The target is a NusG-like N-terminal domain-containing protein from Alphaproteobacteria: MLNWYVVKTKRLKEDFAKINLINQNFKVYSPIIKTIKKMGDKIIHLKKPLFPGYLFVQFDLNNSNWSKINNTLGVTSLLSISNTLSSVNLSDIDSLKAAEDENNFIIISKIQKPIMGRLYQILEGPFKGKQAKFKKKIDSKNVFLIVSLLGREINLNLPYNSIEPV

The starting design is a 65-residue minibinder: GYKYDTEDLVYFYFQWAEEQRKKGKLSDDLEENFRNFVNYLKNEFGVKPSEYDVKKTYREVKEAV

The site combines the target's lysine-rich strands and turn, from Ile36 to Pro49, with a neighbouring stretch from Lys10 to Phe16. Met39, Ile44, Leu46 and Leu12 supply greasy patches among the charges. The binder lays its first helix across this surface, with further contacts from its other two helices and its loops.

Every structure and change in binding described here is computed, and none is measured. Each mutant is built on and compared with the reference, the best design so far.

## Y4K/L41Y/V47F

Against the target, the Y4K/L41Y/V47F form is predicted to perform far worse than the starting design. Binder Tyr4 and Val47 originally rest on target Met39, and binder Leu41 grazes it. The mutant has no reliable pose. Added charge and bulk around one methionine may spoil the fit, but no single swap can be blamed.

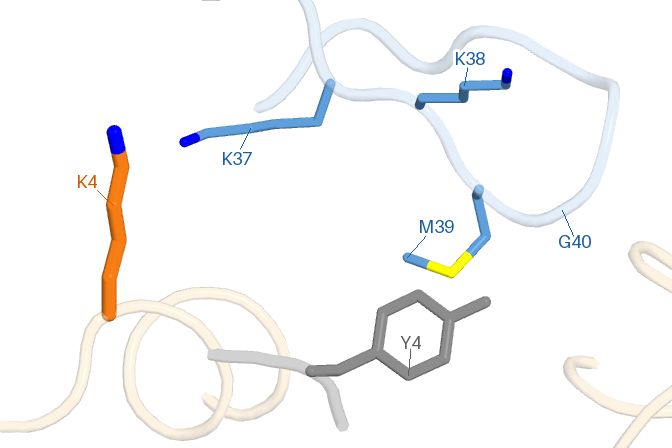
Y4K, overlaid on the earlier pose near target Lys37 to Gly40, with the old side chain gray, the new one orange and target residues blue. Each close-up shows one of several predicted models, with close polar atoms joined by dashes; the text counts only contacts that most of the models share.

## F12Y

Under F12Y, predicted binding is essentially unaffected. Either ring, on the binder's first helix, sits against target Met39, Ile44 and Leu46, so the patch seems to tolerate a hydroxyl. Binder Tyr2 also picks up target Lys38, but the reference stays as it is.

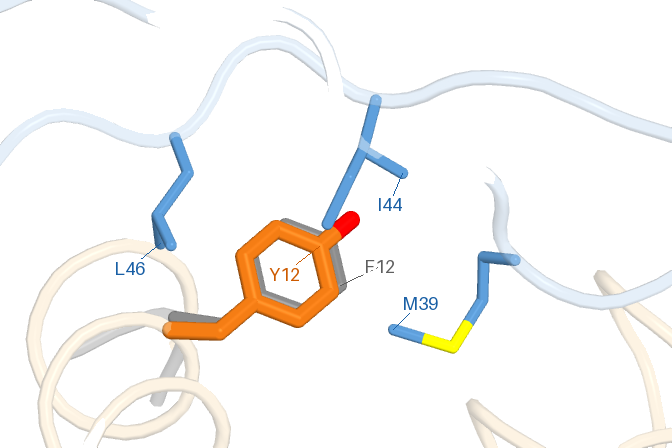
F12Y beside target Met39, Ile44 and Leu46.

## F45L

In a word, the prediction for F45L is better. Phe45, on the binder's second helix, lies against target Met39, Lys42 and Ile44. Leucine keeps Met39 and Lys42 and adds a backbone hydrogen bond with target Asp41. Binder Glu44 loses its bonds to target Lys42, while the binder's first three residues gain backbone bonds to target Lys37 and Lys38. The smaller side chain may let the binder settle along the strand. F45L enters the reference.

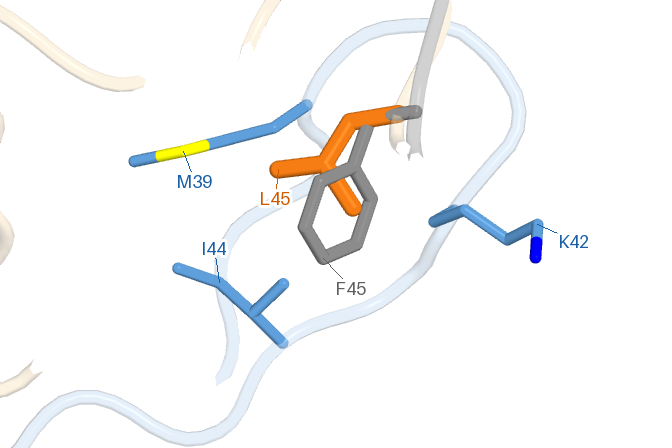
F45L beside target Met39, Lys42 and Ile44.

## E7D

According to the prediction, E7D makes the binder no better or worse at holding the target. In the current reference, first-helix Glu7 pairs with target Lys48 and touches target Pro52. The shorter aspartate pairs with target Arg11 instead, and binder Tyr11 loses its hydrogen bond to target Glu14. The exchange looks even, and the swap is not kept.

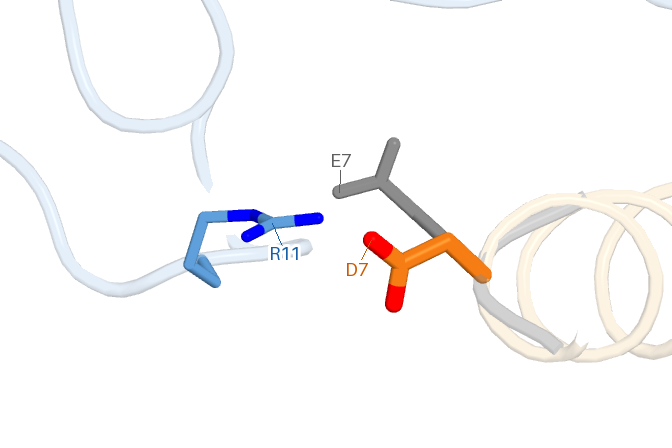
E7D near target Arg11, with the old binder overlaid on the new pose.

## Y2L/E7D/F12Y

The Y2L/E7D/F12Y form is predicted to outperform the reference. Leu2, in the binder's N-terminal loop, keeps the backbone bond with target Lys38 and adds a hydrophobic contact with target Ile36. Binder Asp7 now pairs with both Arg11 and Lys48 of the target, and binder Tyr12 covers the same patch as phenylalanine did. E7D and F12Y are neutral singly, which points toward Leu2, although the swaps may act together. All three carry forward.

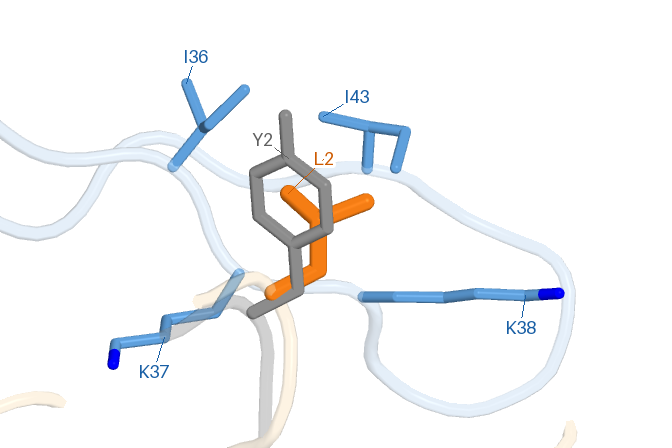
Y2L among target Ile36, Lys37, Lys38 and Ile43.

## Y4D

Under Y4D, modelled binding is worse. Binder Tyr4 lies against target Lys37 and Met39, whereas aspartate finds no lasting partner. Binder Gly1 and Leu2 also let go of the strand, and a new salt bridge from binder Asp5 to target Lys37 does not compensate. Even beside lysines, this position appears to need the ring's broad surface more than a negative charge.

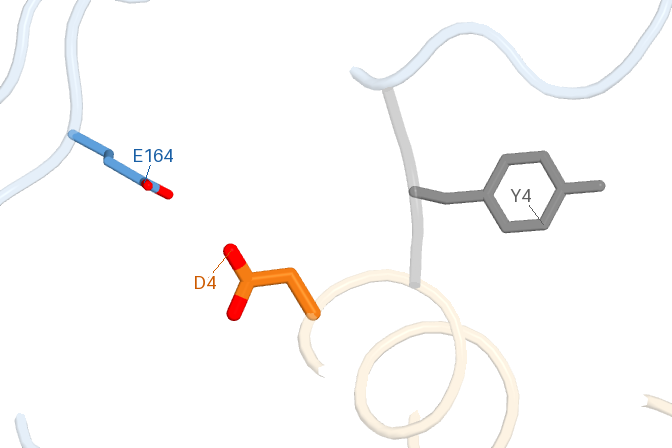
Y4D and target Glu164, with the old binder overlaid on the new pose.

## Y13F/E31K/E60V

The computed verdict on Y13F/E31K/E60V is neutral. Binder positions 13 and 31, on the first and second helices, make no sustained target contact before or after. On the third helix, valine gives up Glu60's salt bridge to target Arg11. That pair seems dispensable here, unless the other swaps mask its loss. The reference is unchanged.

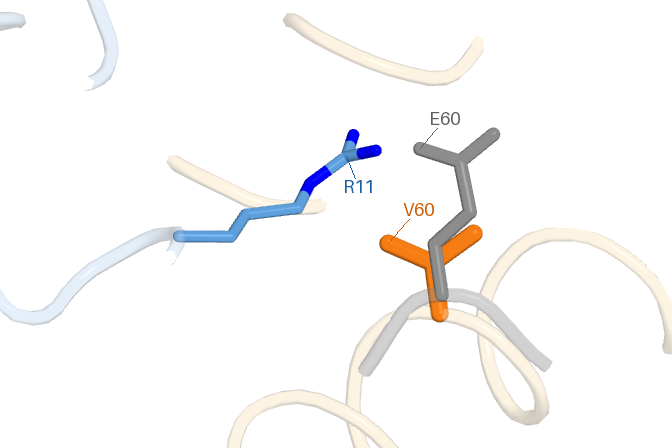
E60V near target Arg11.

## A64P

According to the prediction, A64P makes the binder better at holding the target. Ala64, near the binder's C-terminus, touches target Leu12, while proline has no persistent contact. Elsewhere binder Asp7, Tyr11 and Gln15 gain packing on target Leu12, Glu14 and Lys47 respectively, and binder Phe14 leaves Leu12. Proline restricts the backbone and may steady the tail, but its own contacts do not explain the gain. A64P joins the reference.

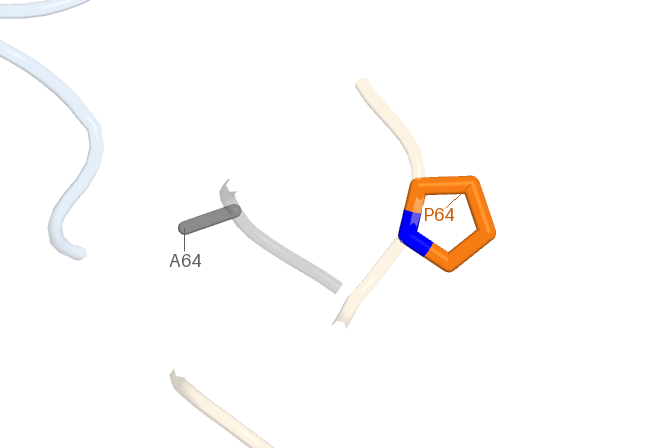
A64P, with the old binder overlaid on the new pose and no target residue near enough to draw.

## Y11N

The Y11N form is expected to bind less well than the reference. Tyr11, on the binder's first helix, fits among target Leu12, Glu14, Lys48 and Pro49 and hydrogen bonds to Glu14. Asparagine only brushes the surroundings. It is polar, but probably too short to fill the space or reach the glutamate.

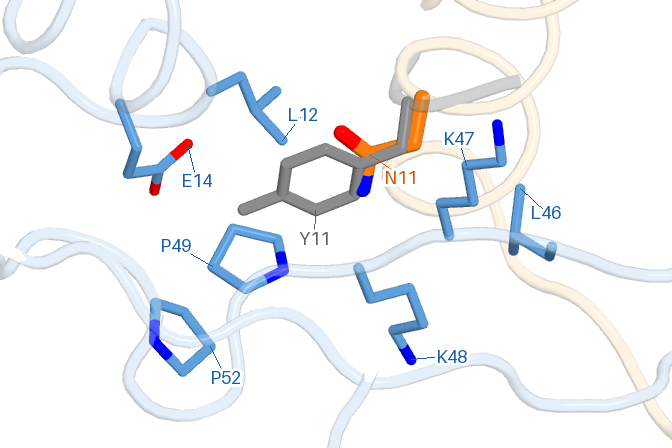
Y11N among target Leu12, Glu14, Leu46 to Pro49, and Pro52.

## E44D

Under E44D, predicted binding is about the same. Glu44, on the binder's second helix, now only skims target Lys42, and aspartate does likewise. Shortening the acid seems to cost little at so loose a contact. The reference retains glutamate.

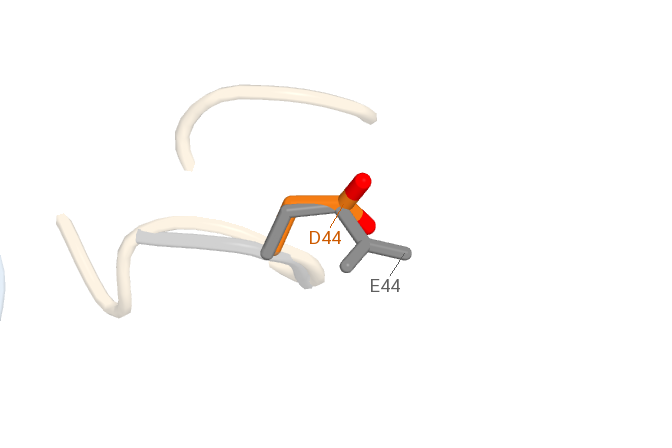
E44D, with no target residue near enough to draw.

## Q15M

Summed up in a word, the prediction for Q15M is worse. Gln15, on the binder's first helix, hydrogen bonds to the backbone of target His45 and Lys47. Methionine lies against target Leu46 and Lys47 but cannot replace those bonds, and binder Leu45 loses a contact with target Ile44. The exposed strand edge appears to prefer a polar partner.

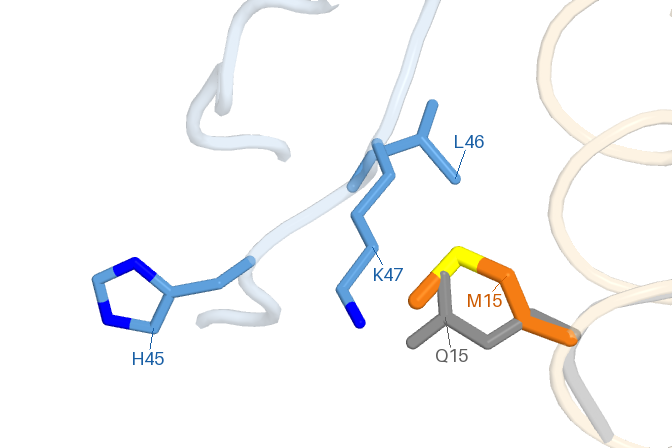
Q15M beside target His45, Leu46 and Lys47, with the old binder overlaid on the new pose.

## K3A/Y4L/E60A

According to the prediction, K3A/Y4L/E60A weakens the binder's hold. Binder Ala3 lacks Lys3's backbone bond to target Lys37, and binder Leu4 keeps target Lys37 and Met39 but loses Lys38. Binder Ala60 retains the backbone bond to target Lys13 while giving up Arg11 and Leu12. Binder Gly1 and Leu2 detach as well. Since an earlier mutant tolerates losing Glu60, the loosened N-terminus is the likelier cause, though no swap is isolated.

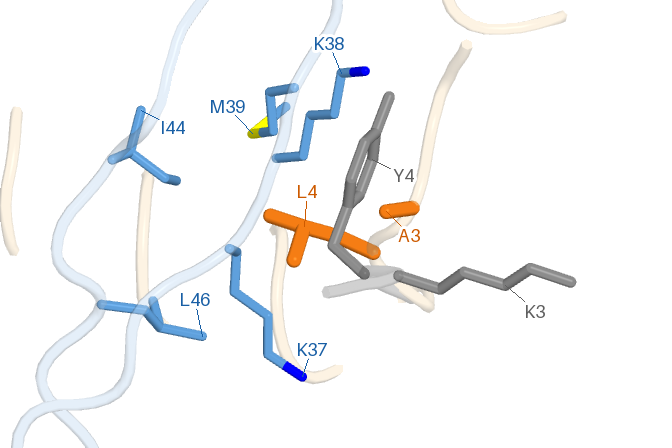
Y4L and K3A near target Lys37, Lys38, Met39, Ile44 and Leu46.

## E44Y

Against the target, the E44Y form is predicted to fare far worse than the reference. Tyrosine packs on target Lys42, which the binder's glutamate hardly reaches. However, binder Gly1 and Leu2 lose their backbone bonds to the strand, and Leu2 slips from target Ile36 to Lys38. With aspartate tolerated here, the ring's bulk or the lost negative charge may be shifting the binder.

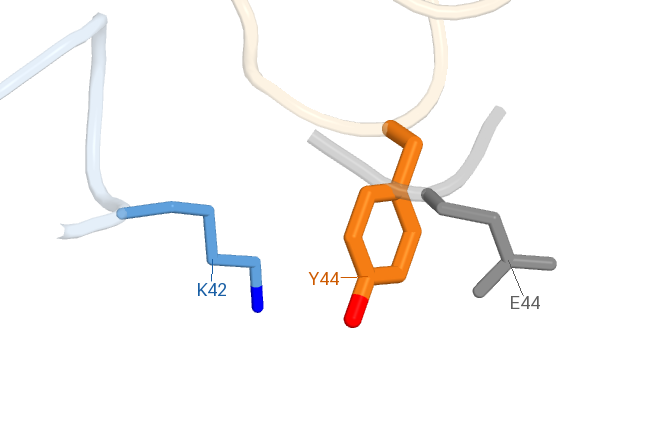
E44Y beside target Lys42.

## L2D/Y11M/V61W

Under L2D/Y11M/V61W, computed binding is far worse. Binder Asp2 loses Leu2's hold on target Ile36 and Lys38, and its neighbours release target Lys37. Binder Met11 still touches target Leu12 and Pro49 but loses Lys48 and the hydrogen bond to Glu14. Trp61, on the third helix, preserves valine's backbone bond to target Lys13. Two parts of the interface erode together, so the blame cannot be divided.

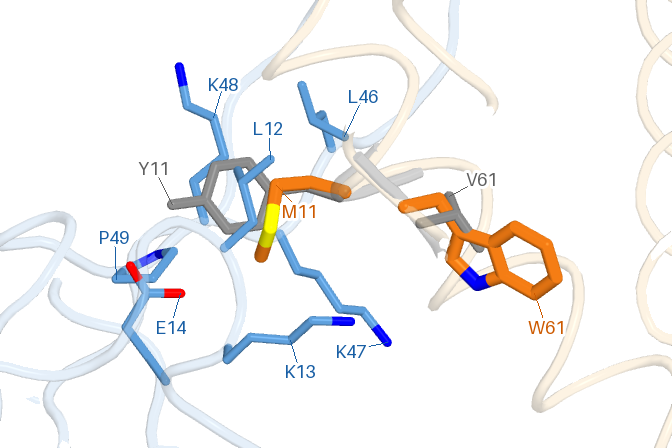
Y11M and V61W near target Leu12 to Glu14 and Leu46 to Pro49.

## L2Y/L45F/V65A

For L2Y/L45F/V65A, the prediction comes out worse. Restoring binder Tyr2 and Phe45 comes with the loss of backbone bonds to target Lys37, Lys38 and Asp41, although Phe45 still covers target Met39, Lys42 and Ile44. At the binder's tip, Ala65 keeps target Lys10 and Phe16 but trades Lys13 and Gly74 for Leu73. The result fits the earlier gains with leucine, though V65A may contribute.

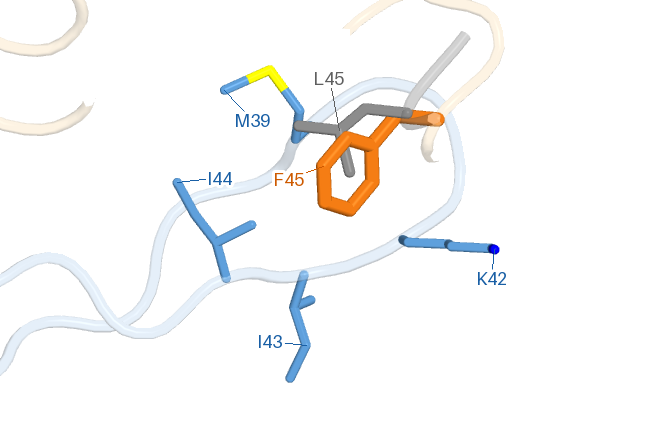
L45F beside target Met39, Lys42, Ile43 and Ile44.

## V61A

According to the prediction, V61A makes the binder far worse at holding the target. Binder Val61 makes a backbone hydrogen bond to target Lys13, which alanine scarcely touches. At the other end of the interface, binder Gly1, Lys3 and Tyr4 lose target Lys37. Alanine has the same backbone groups, so the effect is probably indirect: valine's bulk may help position the third helix.

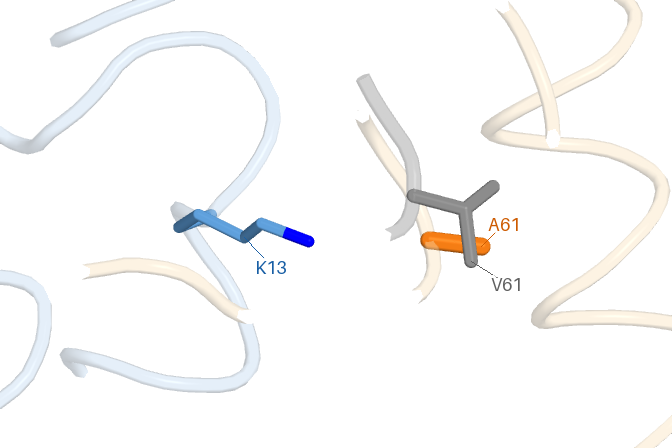
V61A beside target Lys13.

## V10I

The V10I form is predicted to perform worse than the reference. Both side chains, on the binder's first helix, rest against target Leu12, and the contacts offer no explanation. The extra carbon may crowd a snug fit.

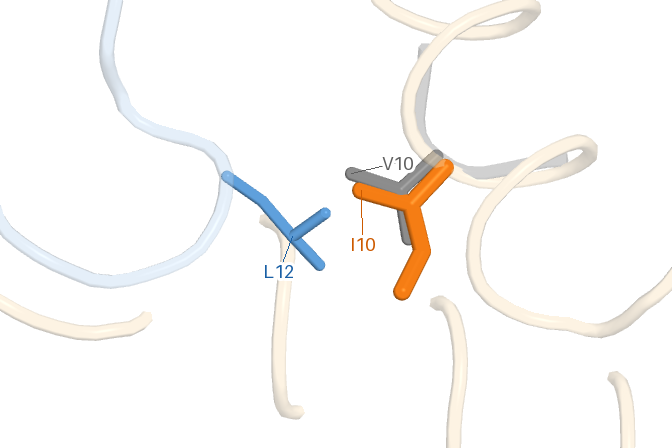
V10I beside target Leu12.

## D8E/Y11E/Q15I

Under D8E/Y11E/Q15I, expected binding is far worse. In the reference, binder Asp8 pairs with target Lys37 and Lys48, binder Tyr11 bonds to target Glu14, and binder Gln15 grips the strand backbone. The mutant yields no dependable pose. Plausibly, a glutamate facing Glu14 is repelled and isoleucine leaves the strand edge unsatisfied, but the swaps are not separated.

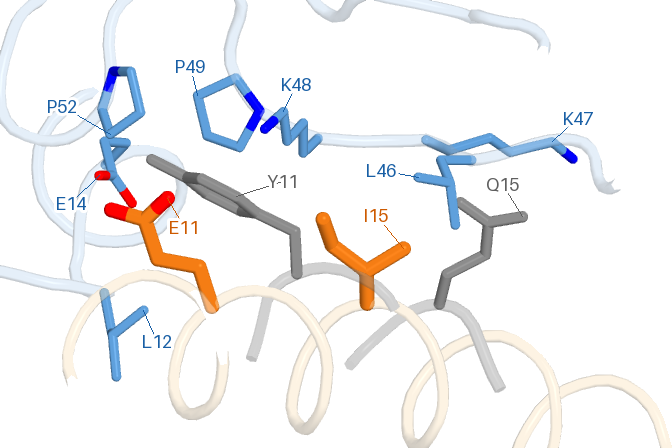
Y11E and Q15I near target Leu12, Glu14, Leu46 to Pro49, and Pro52.

## The resulting design

The best design is the reference established by A64P, carrying Y2L/E7D/F12Y/F45L/A64P: GLKYDTDDLVYYYFQWAEEQRKKGKLSDDLEENFRNFVNYLKNELGVKPSEYDVKKTYREVKEPV

It is predicted to bind far better than the start, with a confidently modelled interface.

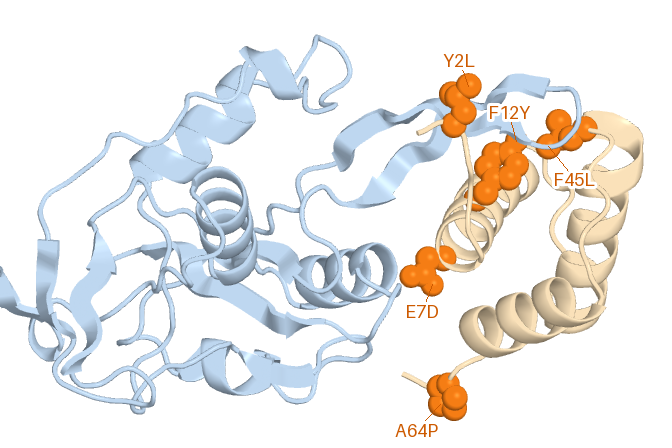
The final complex, with the target pale blue, the binder pale orange and side chains that differ from the start as orange spheres.

## What the target wants

The predictions favor a binder whose N-terminus runs along target Lys37 and Lys38, making backbone bonds, with Leu2 on target Ile36 and Tyr4 reaching target Met39. This segment loosens in many of the poorer mutants, even after distant swaps.

On the binder's first helix, they favor Tyr11 for packing and bonding to target Glu14, Gln15 for the strand backbone, and valine over isoleucine at 10. Either tyrosine or phenylalanine at 12 suits the target's Met39, Ile44 and Leu46 patch. Acids at binder positions 7 and 8 complement the target's Arg11, Lys37 and Lys48, although Asp8 is never tested alone.

Elsewhere on the binder, the predictions favor leucine at 45, either acid at 44, valine over alanine at 61 and proline at 64. They argue against aspartate at 4, a short side chain at 11, a hydrophobic one at 15 and tyrosine at 44. Added packing is a poor trade in these models when it costs hydrogen bonds to the target's strands.